Biochemist: The target is an archaeal GIY-YIG domain-containing protein, possibly just one domain of it.

Its sequence is: MEPQSNCPGIYTLVLYMSRAQEMQIGSLGVLGFEPGYYSYTGSARGPGGLKRVDRHIQVLLGQKKTRRWHIDYLLPHTSLLQAFVTRTTLNLECQIAASIGERLEPIRGFGCTDCRCISHLHYSDDLPGMLEAVGQAHHEHGSDM

The starting minibinder, 63 residues long, is: QKEKLFLEVAKYMLKIQKKYPNKFIFYFEGGETIVIFYDEKKKKLKKKKVSSKEIISYLKKLL

Modelled complex:
């Protein structure tokens, strides 16, 4: 019987885009992005989600040049405003992303290479609305916030 | 209450990102805010835990 691992977590990055721009997003091709706020939901494999978020910060700062995931192409063109983390053993990444999508516009197909979700990236021009949607999604699926 | 704190932090963070682009990065984990900044001399990220009671005061000092 294998031992239970440390609980992985689900995180959502709230990003700010200061200007409209187009960019190559891996296999999705060239996508256009409006100025405003974006939420990206992913899962963390290390304790507390912190290690995966550290990698995102390294990509954002230009300290890591590897482009493995769709988000790696987007991060260098954004500012990270806030990250939300829910500790859980459950695979809730798609459920949290879907809850956010009930309120916010999806960037369809973004971050969906290994799942059937509509998107892991959502857009709003309304910061209070963005934070409410992300916060409620994490509250509904994680009680430790 | 947490949503109000998140919004206030984000508003300060927008001002900080204008003044110091990508010098400071903030995220919330486990009831605490983690402030991350890049130390140019050491070429590495530095982290500091700041309580929710202190985070707004801390952010104001950066502006």

What is the site like?

Structural biologist: It is largely hydrophobic, with charges alongside. The binder's first helix covers target Tyr16, Leu81, Phe84 and Leu127. Its sheet pairs with the backbone of target Ala83, lies against target Ile57, and forms salt bridges to target Asp54 and Arg87. All structures and binding outcomes here are computed, not measured.

Biochemist: What does I25W do?

Structural biologist: This mutant is predicted to bind far better and becomes the incumbent, the design that further replacements build on. In the binder's first strand, Trp25 keeps isoleucine's contacts with target Ile57 and Leu80 and also reaches Leu61. The broad ring probably covers this hydrophobic patch more fully, outweighing contacts lost elsewhere.

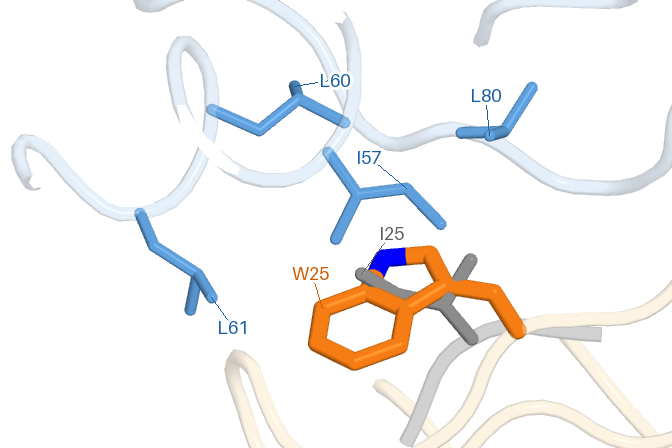
I25W, with the old side chain gray, the new one orange, and target Ile57, Leu60, Leu61 and Leu80 blue. Throughout, dashed lines are the polar contacts of just the one model drawn; a bond that most other predictions lack is treated as absent in the text.

Biochemist: And N22G+I36R+K47R?

Structural biologist: It is less likely to bind, by the model. The binder's loop residue 22 loosens from target Leu61. In its sheet, Arg36 gives up target Ile57 and takes over the Asp54 salt bridge, while binder Arg47 turns to target Glu2. Lost hydrophobic contact may be the cost, but the replacements cannot be separated.

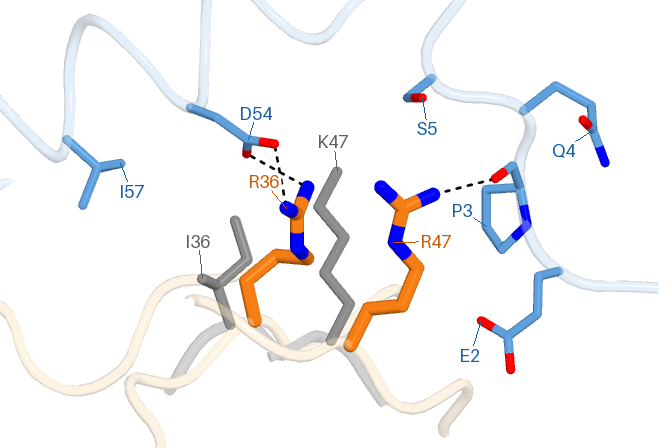
K47R and I36R near target Glu2, Asp54 and Ile57.

Biochemist: What about E3A, in the first helix?

Structural biologist: Predicted binding is about the same, so the incumbent stays. Binder Glu3 only grazes target Gln136 and alanine makes no lasting contact, so there seems little to lose.

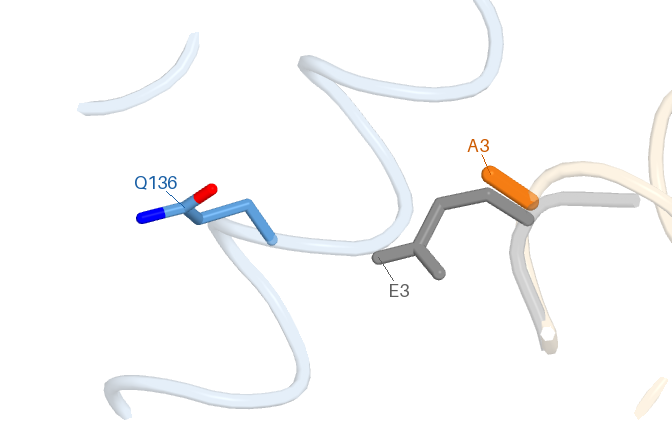
E3A beside target Gln136.

Biochemist: And E3M at the same spot?

Structural biologist: That one is predicted to bind worse. Binder Met3 now meets target Gly135, and binder Ala10 regains target Leu127. These added contacts do not explain the decline.

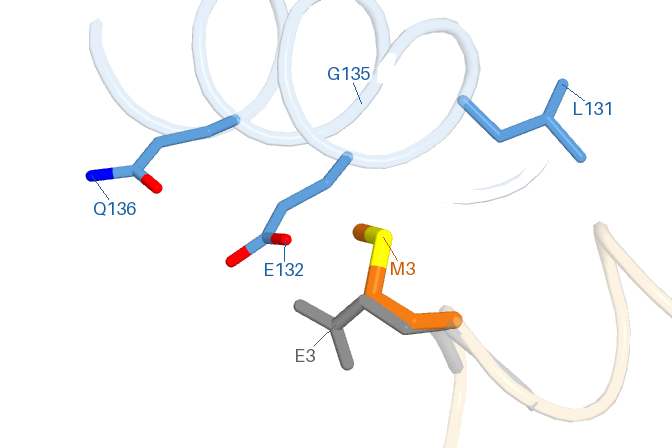
E3M with target Leu131, Glu132, Gly135 and Gln136.

Biochemist: How does K2R+F6Q+L45N fare?

Structural biologist: By the model, it is far less likely to bind, and it cannot be placed reliably on the target. In the incumbent, Lys2 pairs with target Asp144, helical Phe6 rests on target Phe84 and Leu131, and third-strand Leu45 meets target Asp54 and Ile57. Making two hydrophobic residues polar plausibly undermines both helix and sheet contacts.

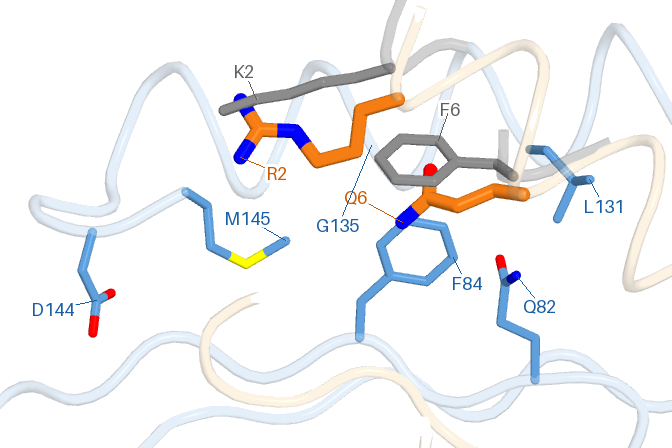
F6Q and K2R with target Phe84, Leu131 and Asp144.

Biochemist: What of F6L+Q17M+E29K?

Structural biologist: It is predicted to bind far worse, again with no trustworthy arrangement. The binder loses its Phe6 ring and the Gln17 amide that hydrogen-bonds to the backbone of target Leu80, while its Glu29, a partner of target Arg87, turns positive. Any of these could hurt.

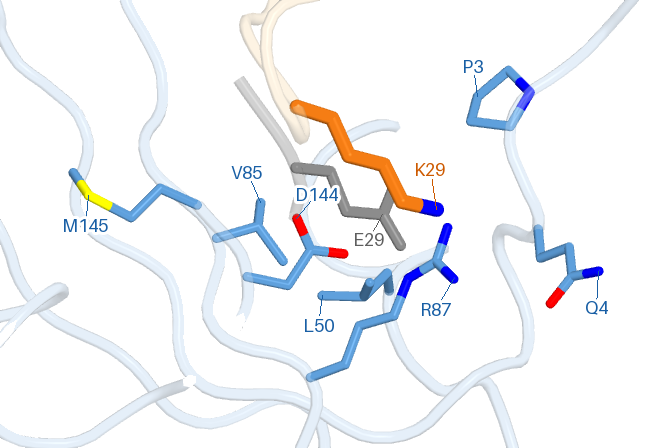
E29K with target Leu50, Val85 and Arg87.

Biochemist: What happens with K47E?

Structural biologist: The model makes binding far less likely. Lys47, in the binder's third strand, forms a salt bridge with target Asp54. Glutamate puts two negative charges together, and the helix contacts gained elsewhere apparently cannot compensate.

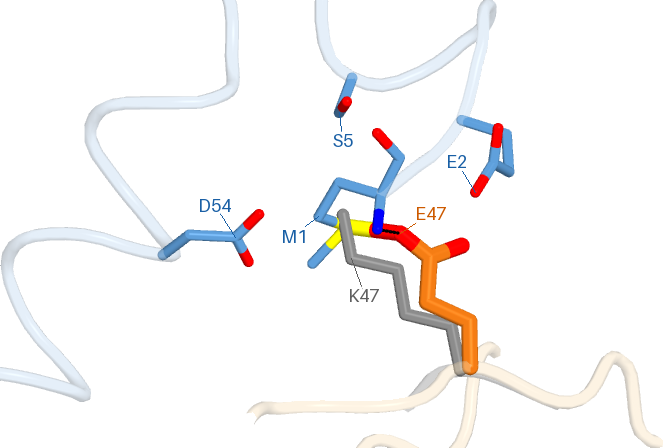
K47E near target Glu2, Ser5 and Asp54.

Biochemist: And E29D?

Structural biologist: It is predicted to bind better and becomes the incumbent. Asp29, in the binder's first strand, retains the contact with target Val85 and the salt bridge to Arg87. Binder Gly30 gains a backbone hydrogen bond with target Val85, though binder Phe28 leaves target Gln82. The shorter acid may let the strands pair more closely.

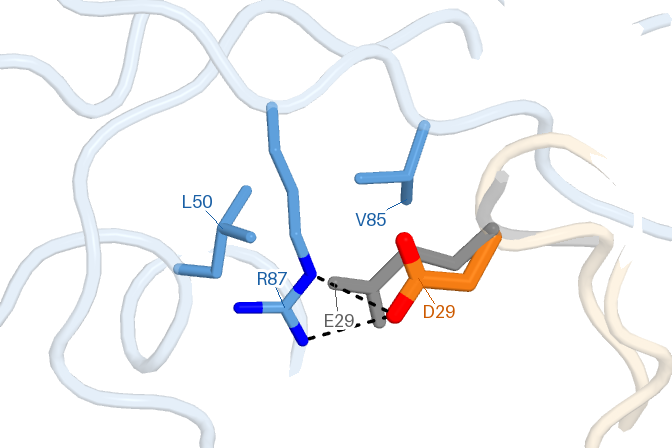
E29D with target Leu50, Val85 and Arg87.

Biochemist: What does D29I do there?

Structural biologist: This mutant is predicted to bind worse. Isoleucine still touches target Val85 and Arg87, but the salt bridge and binder Gly30's backbone bond disappear. Hydrophobic contact seems a poor substitute for the charge.

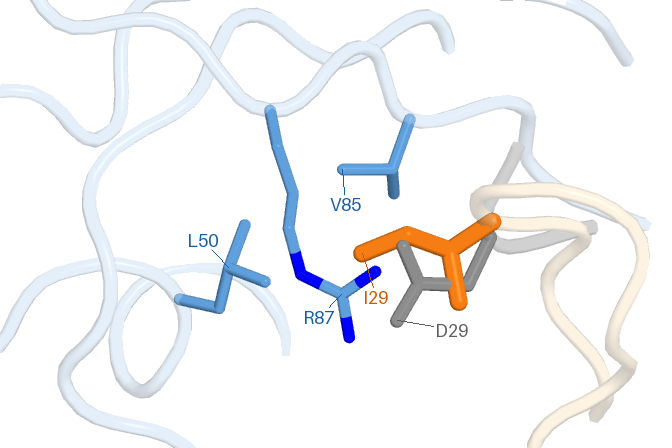
D29I beside target Leu50, Val85 and Arg87.

Biochemist: And E3N+D29E?

Structural biologist: Binding is far less likely, by the model. Binder Asn3 keeps the contact with target Glu132, and binder Glu29 still pairs with target Arg87, but the backbone bond from binder Gly30 goes. That fits a preference for the shorter acid, although Asn3 may share the blame.

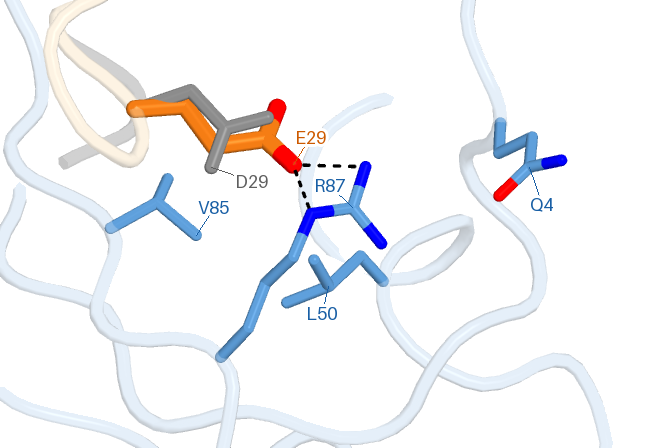
D29E with target Gln4, Leu50, Val85 and Arg87.

Biochemist: How about I34V+K49I?

Structural biologist: Predicted binding is essentially unchanged, and neither replacement is kept. Position 34, in the binder's second strand, touches target Pro3 either way. In its third strand, Lys49 only brushes target Met1, whereas isoleucine lies against Met1, Glu2 and Pro3, for no net benefit.

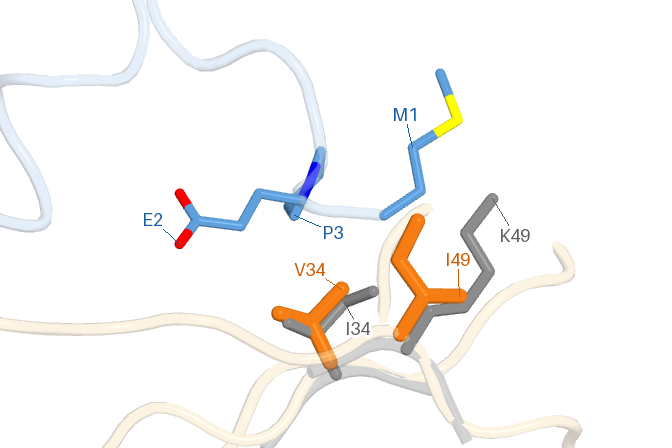
K49I and I34V with target Met1, Glu2 and Pro3.

Biochemist: What about G31S, in a binder loop?

Structural biologist: It comes out about level in predicted binding. Glycine's backbone hydrogen bond to target Asp144 is lost and serine finds no stable partner, which suggests that bond matters little.

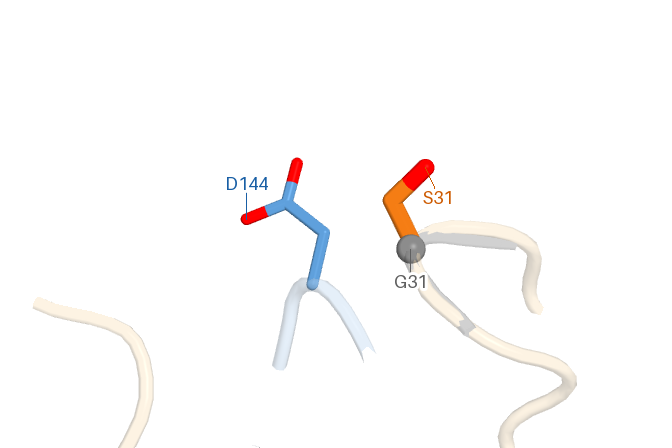
G31S near target Asp144.

Biochemist: And K47L?

Structural biologist: It is predicted to bind far worse. Binder Lys47 pairs with target Asp54, hydrogen-bonds to Ser5 and touches Glu2 and Pro3. Leucine does none of this, and polar contacts elsewhere go too. Since a neutral residue also suffers, repulsion is probably only part of glutamate's problem here.

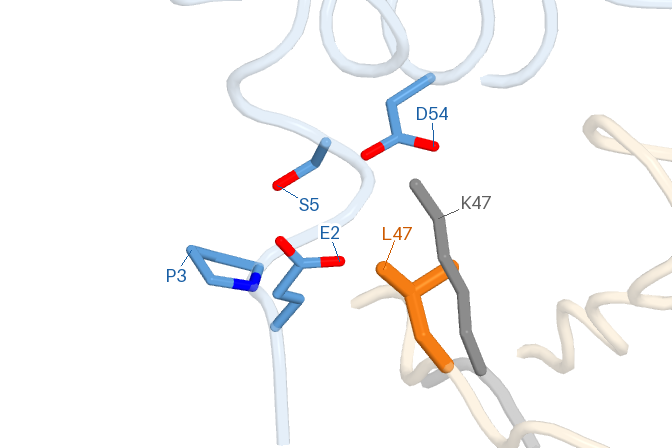
K47L with target Glu2, Pro3, Ser5 and Asp54.

Biochemist: What does K49I do alone?

Structural biologist: That mutant is less likely to bind, by the model. Binder Ile49 gains contact with target Met1 and Pro3, while binder Glu3 loses target Glu132. The contacts give no clear cause, though the earlier pair suggests that binder Val34 offsets the cost.

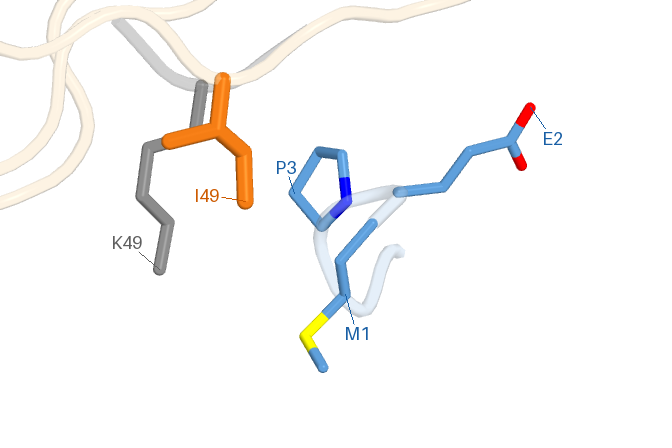
K49I beside target Met1, Glu2 and Pro3.

Biochemist: How does E3M+Y27V fare?

Structural biologist: The pair is predicted to bind better and becomes the incumbent. Binder Met3 reaches target Pro128 and Leu131 as well as Glu132. In the binder's first strand, Val27 keeps target Ala83 and trades Val85 for Leu50. Binder Glu32 gains a salt bridge to target Arg87, while binder Lys2 loses its own to target Asp144. E3M alone is unfavorable in the earlier incumbent, so methionine may depend on its setting, or valine may supply the gain.

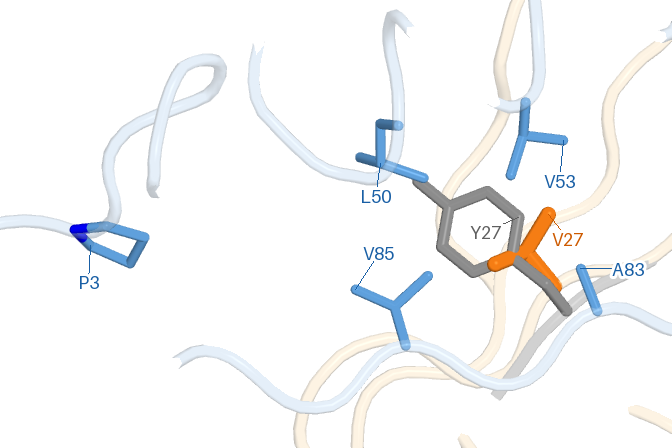
Y27V with target Leu50, Val53, Ala83 and Val85.

Biochemist: And M3H+L45H?

Structural biologist: By the model, this one is far less likely to bind. Binder His3 retains only target Glu132, and binder His45 leaves target Asp54 and Ile57 to skim Leu61 and Gln63. Binder Gly30's backbone bond goes too. Polar, rigid rings probably suit these spots less than aliphatic chains, though neither replacement is isolated.

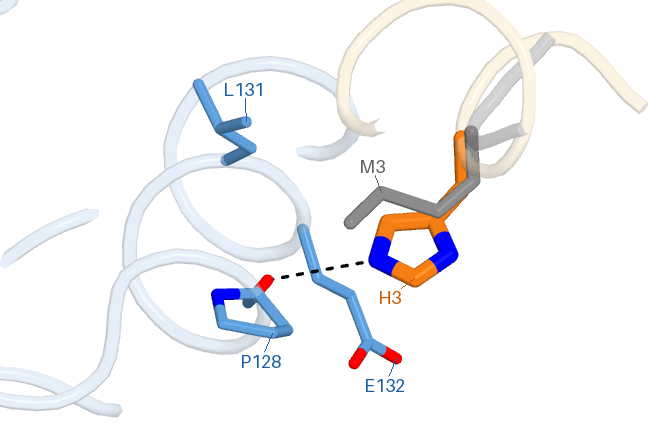
M3H with target Pro128, Leu131 and Glu132.

Biochemist: What about M13A+L14F+T33Y?

Structural biologist: It is more likely to bind, by the model, and takes over as incumbent. In the binder's first helix, Phe14 adds target Tyr37 to leucine's contacts with Tyr16 and Leu81, while binder position 13 stays marginal. In its second strand, Tyr33 lies against target Gln82 and hydrogen-bonds to it, where threonine has no steady partner. Either ring's longer reach could contribute.

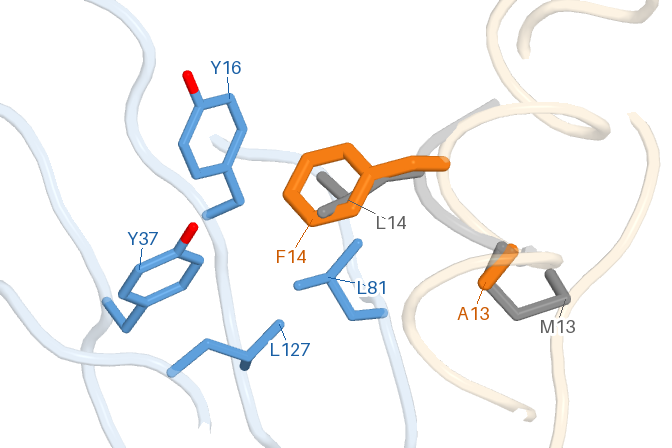
L14F and M13A with target Tyr16, Tyr37, Leu81 and Leu127.

Biochemist: And F14M?

Structural biologist: Predicted binding hardly moves, so phenylalanine stays. Binder Met14 keeps target Tyr16 and Leu81 but loses Tyr37, and binder Gln17 loses its hydrogen bond. Binder Ala10 and Ala13 settle onto target Leu127 and Leu81, perhaps compensating.

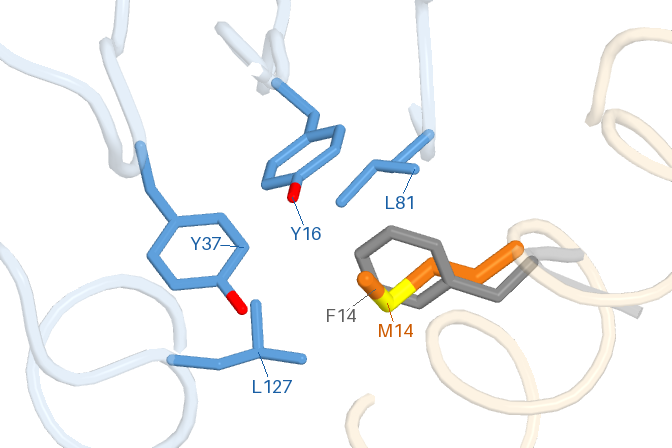
F14M with target Tyr16, Tyr37, Leu81 and Leu127.

Biochemist: What does K2R+F6I+I34N do?

Structural biologist: It is predicted to bind worse. Binder Arg2 swaps the salt bridge with target Asp144 for a hydrogen bond to His139. Binder Ile6 keeps target Gln82 and Phe84 but exchanges Met145 for Leu131, and binder position 34 remains peripheral. The helix also loses contacts at target Leu127 and Pro128, so it may sit less snugly.

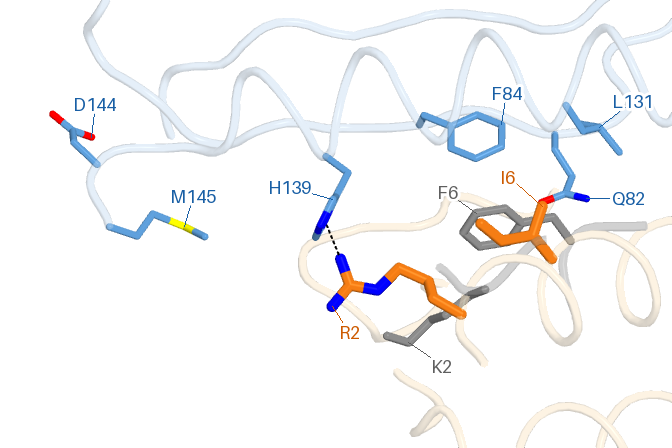
F6I and K2R with target Phe84, Leu131, His139, Asp144 and Met145.

Biochemist: Which design is best overall?

Structural biologist: The one carrying E3M+M13A+L14F+I25W+Y27V+E29D+T33Y. It is predicted to bind far better than the start, with a confidently modelled interface.

Its sequence is: QKMKLFLEVAKYAFKIQKKYPNKFWFVFDGGEYIVIFYDEKKKKLKKKKVSSKEIISYLKKLL

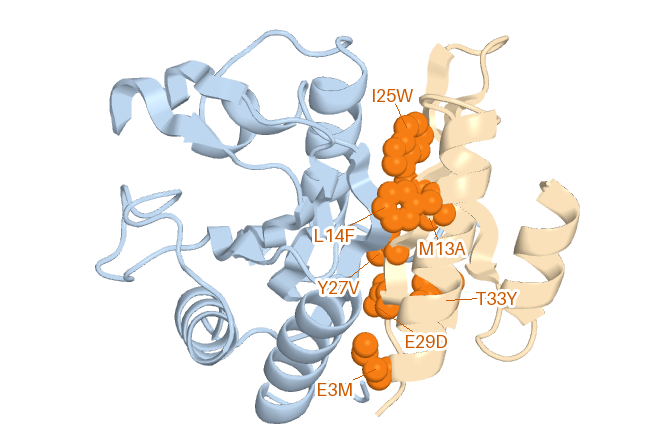
The final complex, with the target pale blue, the binder pale orange and side chains that differ from the start as orange spheres.

Biochemist: So what does this target want from a binder?

Structural biologist: The predictions favor a strand that pairs with the backbone of target Ala83 and Val85, supported by hydrophobic contacts and two well-placed charges. The clearest preferences in the binder are a large aromatic at 25, over target Ile57, Leu61 and Leu80, a short acid at 29, facing target Arg87, and lysine at 47, facing target Asp54.

With less certainty, since the evidence comes mostly from combined replacements, they favor phenylalanine at binder position 6, phenylalanine or methionine at 14, tyrosine at 33, leucine at 45, and Met3 together with Val27. They argue against removing or reversing the binder's charges at 29 and 47, putting polar residues at 6 and 45, or relying on extra contact with the target's N-terminus.